# An antibody Fv on the HicB family protein of *Lichenibacterium minor*

Target, HicB family protein from *Lichenibacterium minor*: MKPYIGIVHHDAGSAYGVTFPDASGCFSASDTIDDVFVTAEEALGLWLETAAAEMSAIPQPRDLSVLRCDAHWVESFADAAFVIAVPSPARAFHVAA

Starting Fv, with VH and VL each numbered sequentially from its first residue: VH: QVQLVQSGAEVKKPGSSVKVSCKASGGTINDYTFSWVRQAPGQGLEWMGWITPLFGVINYAQKFQGRVIITADESSNTAYMELNSLKSEDTAVYYCAKAGIQTTGELIWIFDRYLDIWGQGTMVTVSS VL: DIVLTQTPLSLPVSLGDQASISCRSSQSLLYSDGNTYLHWYLQKPGQSPKLLIYKASNRASGVPDRFSGSGSGTDFTLKISRVEAEDLGVYFCSQKVSGSTVTFGAGTKLELK

Computed backbone of the complex, before any changes:
């Protein structure tokens, strides 16, 4: 599974906030830049798990080049501090013998 | 054509465990959701749980929570159901059955909510 | 859990009869996507269940057109226009509206008089 693109926003004196164009309603926040990837991965993992458990339709992750051209996200990308690629968590039941 | 082939019949003593396998052929398990359904002799169908291997999501029926373990192995293309602490009332035929995950349209996974292909069933007899 | 109530539990017929089986749900089976997630399975003697009807009214591949499903909300019917010997067995309705659970009706045994 391809990673989901996360858009990171940070104003001085505030937390790092992450939104996911292809995981609508998935958000994470962290107090430090060092925690951004861990909190985003945890939030994305929970979002995917919840959506699959409800059997909701799940958008597949789009490439950054496609997302930058999406009118819904242009302003969010323009305001971003940086952009991350967040892998989906490893499947817990898939165990090598 | 997708087929689900289950492991053979088992005779077990009370208190033991059983693990039933369900091997998919003609497709990959990441394209499916698998349910386990049992049927006691002369009785109806009882859902035990499902697994969605693509996302690593498992849901157990409340009655079986704590006694059932449902797993999948991508490398062998096989789903498994293990039932622990067996009792005589666990004597039943155990079925695996699959629902599709559609990827049609604009790169969206859509879950089918019906069981279109069933395995042949595995008789598990629990006797003292 | 959503409870499905099937009537009758036993339906004696002669070959060539029309048969009608009812399934009533404790809650609406209409999902937010506009689909109704009520399904019908047939289990012939000594066999695994086989999908007949999905989403209330859609025949599965290979199912003869003498089988039809209808209904909405909480009340559903499976009809067989002319019963053949291969149609004998137990019919189950099933639902999966919310993503976490699956339930089955108790079954209706279609059998010869």
């Amino acid at each position: 599974m391809k990673p989901y693109i996360g858009i990171v926003h940070h104003d001085a004196g505030s937390a790092y906030g992450v939104t996911f164009p292809d995981a609508s309603g998935c958000f994470s926040a962290s107090d430090t830049i060092d925690d951004v990837f861990v909190t985003a991965e945890e939030a994305l993992g929970l979002w995917l798990e919840t959506a699959a458990a409800e059997m909701s339709a799940i958008p597949q992750p789009r490439d950054l080049s496609v997302l930058r051209c999406d009118a819904h996200w242009v302003e969010s990308f323009a305001d971003a501090a940086f952009v991350i690629a967040v892998p989906s968590p490893a499947r817990a039941f898939h165990v090598a013998a | 054509q997708v087929q689900l082939v289950q492991s053979g019949a088992e005779v077990k003593k009370p208190g033991s465990s059983v693990k039933v396998s369900c091997k998919a052929s003609g497709g990959t398990i990441n394209d499916y959701t698998f349910s386990w359904v049992r049927q006691a002799p002369g009785q109806g169908l009882e859902w035990m749980g499902w697994i969605t291997p693509l996302f690593g999501v498992i849901n157990y029926a409340q009655k079986f929570q704590g006694r059932v373990i449902i797993t999948a192995d991508e490398s062998s293309n096989t789903a498994y159901m293990e039932l622990n602490s067996l009792k005589s009332e666990d004597t039943a035929v155990y079925y695996c059955a699959k629902a599709g995950i559609q990827t049609t349209g604009e790169l969206i996974w859509i879950f089918d909510r019906y069981l279109d292909i069933w395995g042949q069933g595995t008789m598990v007899t629990v006797s003292s | 859990d959503i409870v499905l109530t099937q009537t009758p539990l036993s339906l004696p017929v002669s070959l060539g009869d029309q048969a009608s089986i009812s399934c009533r749900s404790s809650q609406s089976l209409l999902y937010s996507d506009g689909n109704t997630y009520l399904h019908w399975y047939l289990q012939k003697p000594g066999q695994s269940p086989k999908l007949l009807i999905y989403k209330a009214s859609n025949r599965a591949s290979g199912v003869p057109d003498r089988f039809s499903g209808s209904g909405s909300g909480t009340d559903f019917t499976l009809k067989i226009s002319r019963v053949e010997a291969e149609d004998l067995g137990v019919y189950f309705c099933s639902q999966k509206v919310s993503g976490s659970t699956v339930t089955f009706g108790a079954g209706t045994k279609l059998e010869l008089k």

Every structure described here, and every verdict on binding, comes from a computed interface prediction and not from a measurement.

## Hydrophobic side chains of CDR-H2 and CDR-H3

The first variant combined F to V at position 55 of VH, in CDR-H2, with Y to R at position 31 of VL, in CDR-L1. The modelled interface deteriorated sharply, and the parent sequence was kept. In the parent, VH F55 lay against the target's M1, A52 and I58, while VL Y31 made only light contact with the target's E54 and S56. The variant could not be placed on the target with any confidence, so neither new side chain has contacts to compare. Valine is smaller than phenylalanine and has no ring, so it probably covered less of this hydrophobic patch, but the share owed to VL R31 is unknown.

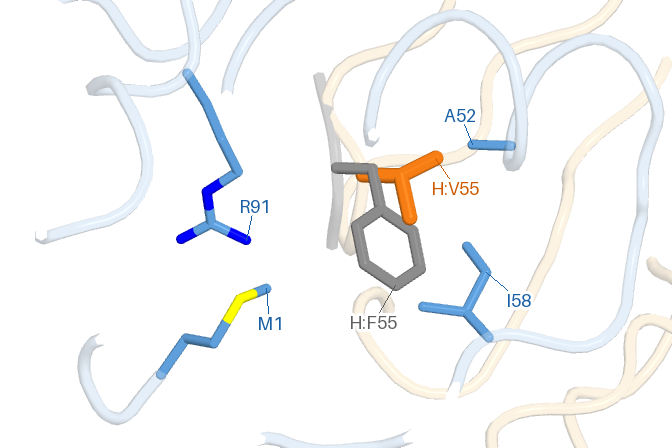
VH F55V, with the old side chain in gray, the new one in orange and the target's M1, A52, I58 and R91 in blue, the variant being laid onto the earlier design's pose. Here and below, any dashes link polar atoms that lie close in one sampled model; some don't hold up in repeat predictions, and the text doesn't count them.

Next came W to K at position 109 of VH, in CDR-H3, together with G to V at position 99 of VL, in CDR-L3. Again the modelled interface deteriorated sharply, and neither swap was carried forward. W109 had covered the target's M1, I58, Q60 and P61, and its backbone was hydrogen-bonded to that of I58. VL G99 had only grazed A53, E54 and M55. No reliable placement emerged for the variant. A likely reason is that lysine put a positive charge where a large aromatic side chain had met mostly hydrophobic residues, though the two swaps were not separated.

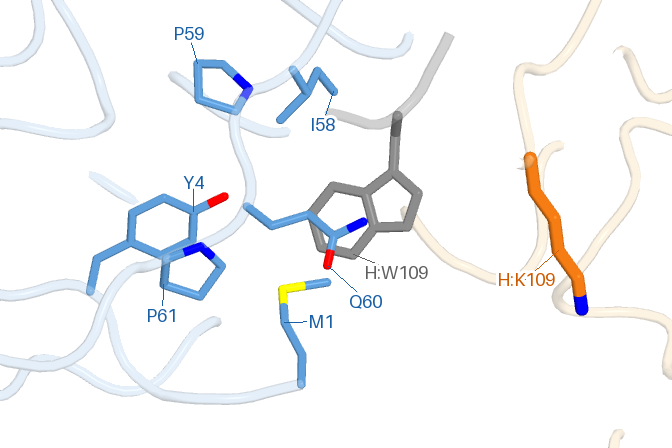
VH W109K near the target's M1, Y4, I58, P59, Q60 and P61, with the variant laid onto the earlier design's pose.

The following variant carried two VH swaps, V to R at position 57 in CDR-H2 and L to A at position 107 in CDR-H3. The modelled interface deteriorated sharply here too, leaving the parent sequence unchanged. V57 had sat against the target's E49, A52 and A53. L107 had touched Q60 and shared a backbone-to-backbone hydrogen bond with it. Neither replacement could be located with confidence. Arginine is long and charged, and it may have suited the two alanines poorly despite the acidic E49 beside them. The contribution of L107A stayed open.

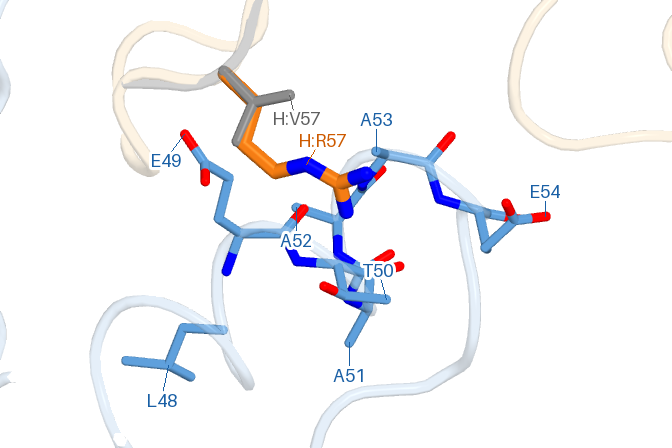
VH V57R near the target's helix residues, including E49, A52, A53 and E54, with the variant laid onto the earlier design's pose.

## VL position 99 alongside CDR-H2 and CDR-H3

Two VL swaps followed, Y to H at position 31 and G to A at position 99. The modelled interface improved, and both were carried into the parent sequence. H31 made no lasting contact with the target, whereas A99 settled against the target's E54 and M55, which glycine had only grazed. The rest of the interface changed in both directions: VH F55 gained L48 and VH R113 gained M55, but VH N30 lost its hydrogen bond to R91, VH T33 lost M55, and the R113 side chain lost its hydrogen bond to the backbone of E54. The added methyl group may have helped, but the pair was tested only together.

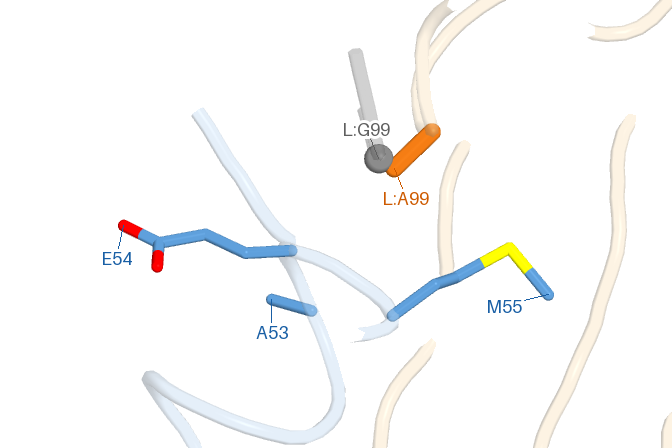
VL G99A beside the target's A53, E54 and M55.

In the next variant, I became L at position 58 of VH, in CDR-H2, and A became Y at position 99 of VL. The modelled interface deteriorated sharply, so the parent sequence stood. I58 had lain against the target's F93, with backbone hydrogen bonds to H94 and A96; L58 kept only a light touch on H94. Y99 exchanged E54 and M55 for A52 and A53 and formed a backbone hydrogen bond with A53. The whole binding pose shifted, and VH G56 lost its backbone hydrogen bond with H94. Tyrosine's bulk may have helped to displace the binder, but either swap could have contributed.

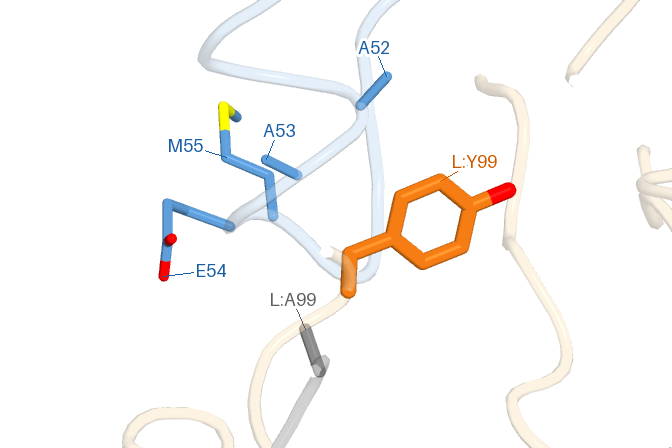
VL A99Y beside the target's A52, A53, E54 and M55.

A triple variant then paired W to L at position 50 and L to I at position 107, both in VH, with A to V at position 99 of VL. The modelled interface deteriorated, and none of the three was kept. The clearest change was at position 50: tryptophan had covered the target's A53 and M55, while leucine held no lasting contact. I107 kept the backbone hydrogen bond with Q60 but lost the side-chain contact, and V99 still rested on E54 and M55. Leucine's smaller size probably explains the loss at position 50, though not necessarily the whole result.

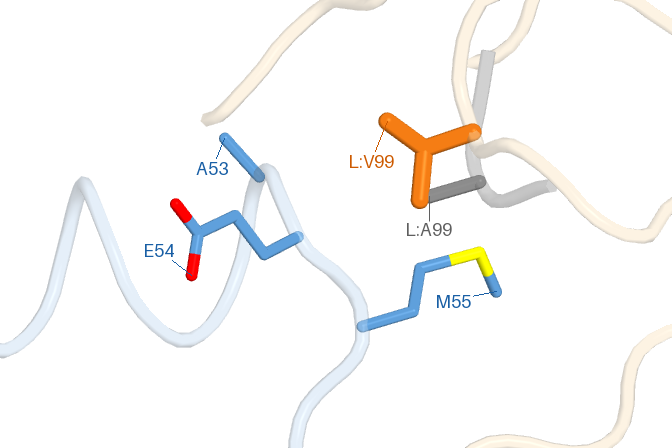
VL A99V beside the target's A53, E54 and M55.

Position 58 of VH was changed again, this time from I to V, along with A to G at position 99 of VL. The modelled interface deteriorated, and the parent sequence remained in place. V58 only skimmed the target's F93 and lost the backbone hydrogen bonds with H94 and A96. G99 returned to light contact with A53, E54 and M55. VH I51 also lost F93, and G56 lost its backbone bond with H94, while the R113 side chain gained a hydrogen bond to the backbone of M55. Valine is one carbon shorter than isoleucine, which may have weakened the hold on F93.

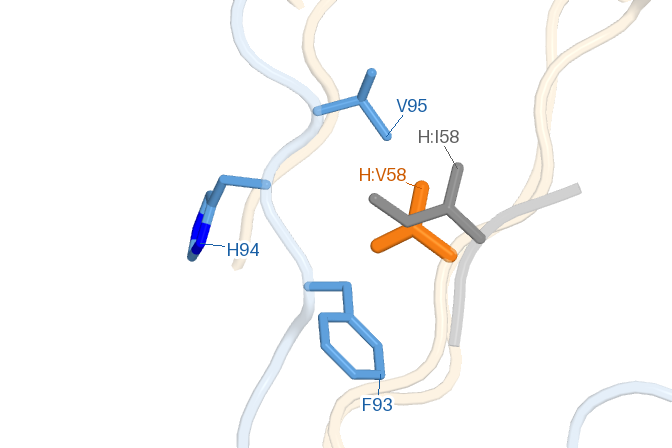
VH I58V near the target's F93, H94 and V95.

Another triple variant joined G to E at position 105 and L to G at position 107, both in CDR-H3 of VH, to A to G at position 99 of VL. The modelled interface improved, and all three swaps entered the parent sequence. G107 gave up the leucine side chain's contact with the target's Q60 but kept the backbone hydrogen bond. E105 touched nothing lasting, and G99 made only light contact. Elsewhere, VH T33 regained M55, VH I110 reached A57, and the R113 side chain again bonded to the backbone of E54. The leucine side chain was evidently dispensable in this combination, but the contacts do not show which swap brought the gain.

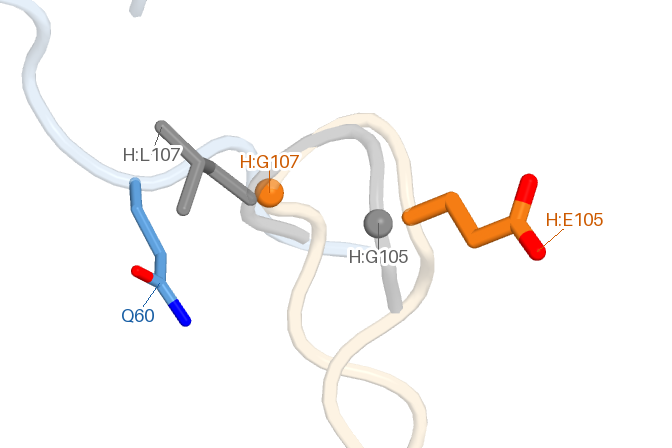
VH L107G and G105E near the target's Q60.

## CDR-H3 and its partners

The next variant changed F to M at position 111 of VH and K to F at position 96 of VL. The modelled interface deteriorated, and the parent sequence was retained. F111 had touched the target's A52, M55, S56 and I58; M111 kept only A52 and M55. VL F96 still met M55, as K96 had. Contacts were also lost from VH T33 to M55 and from VH L54 to M1, along with the backbone hydrogen bond between VH I58 and H94. Methionine lacks phenylalanine's broad ring, a plausible reason for the narrower contact at position 111.

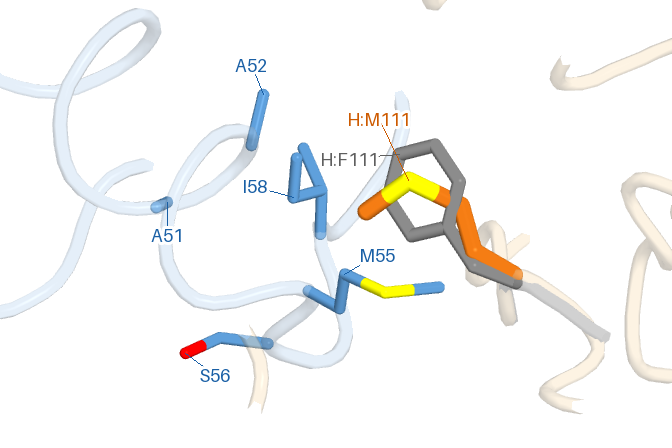
VH F111M near the target's A51, A52, M55, S56 and I58.

Three VH swaps were then combined: G to H at position 56, T to F at position 103 and F to T at position 111. The modelled interface deteriorated sharply, and none was carried forward. G56 had passed lightly by the target's R91, A92, F93 and H94, T103 had hydrogen-bonded to Q60, and F111 had covered the same four residues as before. The model offered no trustworthy position for the variant. Threonine is smaller and more polar than phenylalanine, which probably counted against it at position 111, but the other two swaps may have done as much harm.

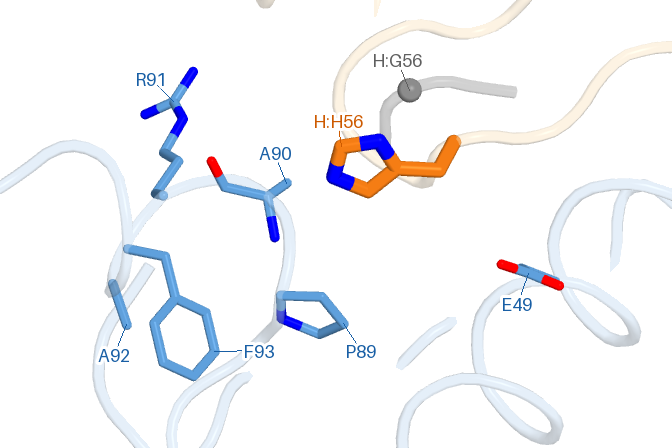
VH G56H near the target's E49, P89, A90, R91, A92 and F93.

A further VH triple consisted of F to Y at position 55, G to N at position 107 and R to Q at position 113. The modelled interface deteriorated sharply, and the parent sequence did not change. F55 had rested on the target's M1, A52 and I58, G107 had held Q60 through its backbone, and the R113 side chain had hydrogen-bonded to the backbone of E54 and M55 while also lying against M55. No dependable pose was left to show what became of these contacts. Glutamine is shorter than arginine and uncharged, so it may have replaced R113 poorly, but the three effects cannot be told apart.

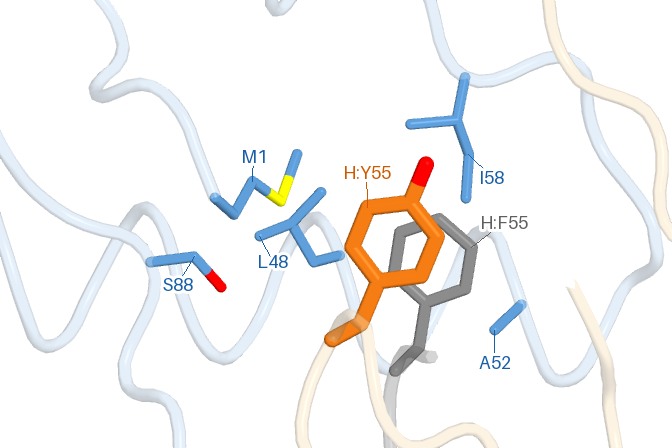
VH F55Y near the target's M1, L48, A52, I58 and S88.

## CDR-H1, CDR-L3 and the target's R91, M55 and Q60

The next variant placed E for N at position 30 of VH, in CDR-H1, and Q for K at position 96 of VL. The modelled interface improved, and both swaps joined the parent sequence. N30 had held no lasting contact in the parent; E30 formed a salt bridge with the target's R91, as VH E74 already did. VL Q96 touched M55 more lightly than K96 had. VH F111 lost S56, and the R113 side chain lost its bond to the backbone of E54. The opposite charges of E30 and R91 are the likeliest source of the gain, although K96Q was never tested alone.

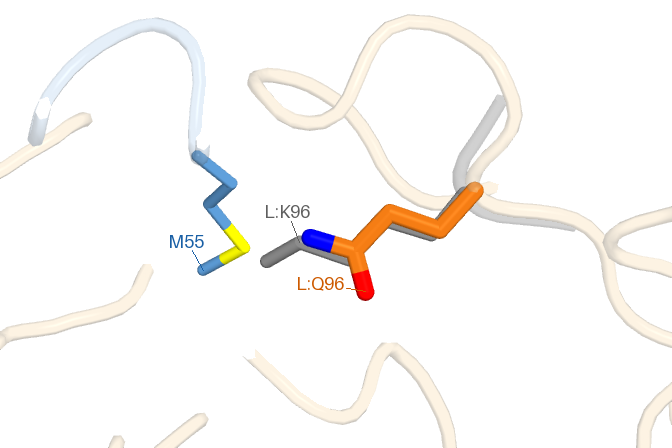
VL K96Q beside the target's M55.

T to V at position 33 and T to W at position 103, both in VH, made up the following variant. The modelled interface deteriorated sharply, and the parent sequence was kept. V33 still met the target's M55. W103 lay against Q60 but no longer made the hydrogen bond that T103 had provided, a loss that fits tryptophan's mostly nonpolar side chain. VH I108 lost P59, yet I58 gained V95, F111 regained S56, and R113 bonded again to the backbone of E54. These contacts do not account for so large a fall.

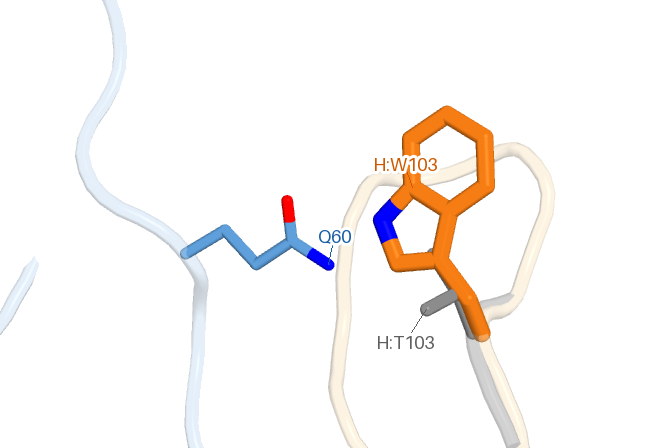
VH T103W near the target's Q60.

The next pair was V to Y at position 57 of VH and S to W at position 100 of VL. The modelled interface deteriorated, and neither swap was adopted. Y57 kept the target's A52 and A53 but lost E49. W100 did more than serine, which had only grazed A53: it lay against A53 and M55, and its side chain hydrogen-bonded to the backbone of A52. Meanwhile VH W50 lost both A53 and M55, and VH T33 lost M55. The two bulky newcomers may have crowded out W50, so that new contacts merely replaced old ones.

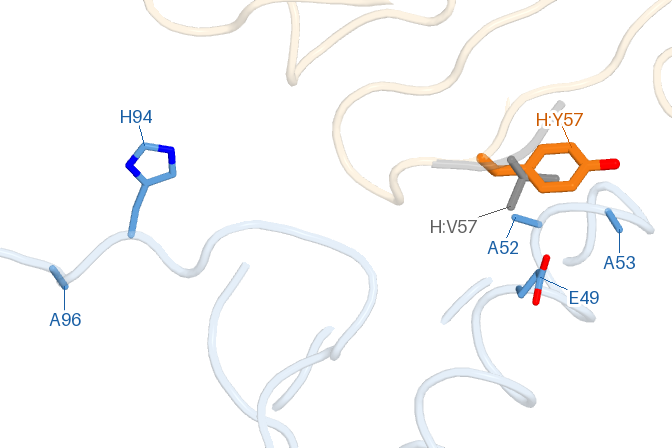
VH V57Y near the target's E49, A52, A53, H94 and A96.

F to D at position 111 of VH was paired with S to T at position 98 of VL. The modelled interface deteriorated sharply, and the parent sequence stood. F111 had covered the target's A52, M55 and I58, whereas VL S98 had only brushed E54. The variant had no pose that could be relied on. Aspartate is small and negatively charged, a probable mismatch for these hydrophobic residues, while the part played by S98T is unresolved.

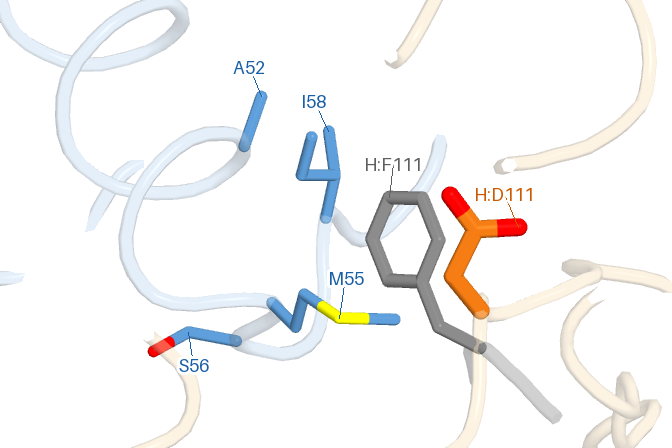
VH F111D near the target's A52, M55, S56 and I58.

## The final sequence

The best design overall was the parent sequence left by the N30E and K96Q variant. It differs from the starting Fv by E30, E105 and G107 in VH and by H31 and Q96 in VL; position 99 of VL is glycine again. Its modelled interface improved greatly over the start.

Final Fv: VH: QVQLVQSGAEVKKPGSSVKVSCKASGGTIEDYTFSWVRQAPGQGLEWMGWITPLFGVINYAQKFQGRVIITADESSNTAYMELNSLKSEDTAVYYCAKAGIQTTEEGIWIFDRYLDIWGQGTMVTVSS VL: DIVLTQTPLSLPVSLGDQASISCRSSQSLLHSDGNTYLHWYLQKPGQSPKLLIYKASNRASGVPDRFSGSGSGTDFTLKISRVEAEDLGVYFCSQQVSGSTVTFGAGTKLELK

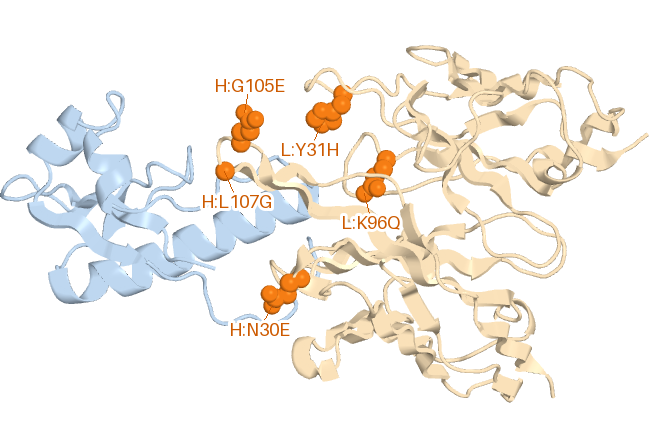
The whole final complex, with the target in pale blue, the binder in pale orange and the side chains that differ from the start shown as orange spheres.

## What this target wants from a binder

The predictions favor a hydrophobic core supplied mainly by VH. F55 and W109 meet the target's M1 and I58, F111 covers A52, M55 and I58, and W50 covers A53 and M55. Every replacement tried at these positions, whether smaller, more polar or charged, belonged to a variant that deteriorated, although always with other swaps present. Large aromatic side chains are therefore the safer choice there.

Position 57 favors a compact hydrophobic residue: valine suits the target's A52 and A53, and variants with arginine or tyrosine fared worse. Position 58 favors isoleucine, which meets F93 while its backbone bonds to H94 and A96; leucine and valine both accompanied losses.

At the target's R91, the predictions favor negative charge, supplied by E30 and E74. At Q60, T103 offers a hydrogen bond that the aromatic replacements were not seen to preserve, and G107 needs only its backbone. R113 is worth keeping for its side-chain bond to the backbone of M55, though its replacement was tested only within a triple.

VL plays a lighter part. Position 99 seems to favor a small residue, with glycine and alanine each present in improved variants and bulkier residues only in poorer ones. At position 96, glutamine came with a gain and phenylalanine with a loss, neither in isolation. What the predictions advise against most is charge or lost bulk in the hydrophobic core, and added bulk beside the target's small alanines.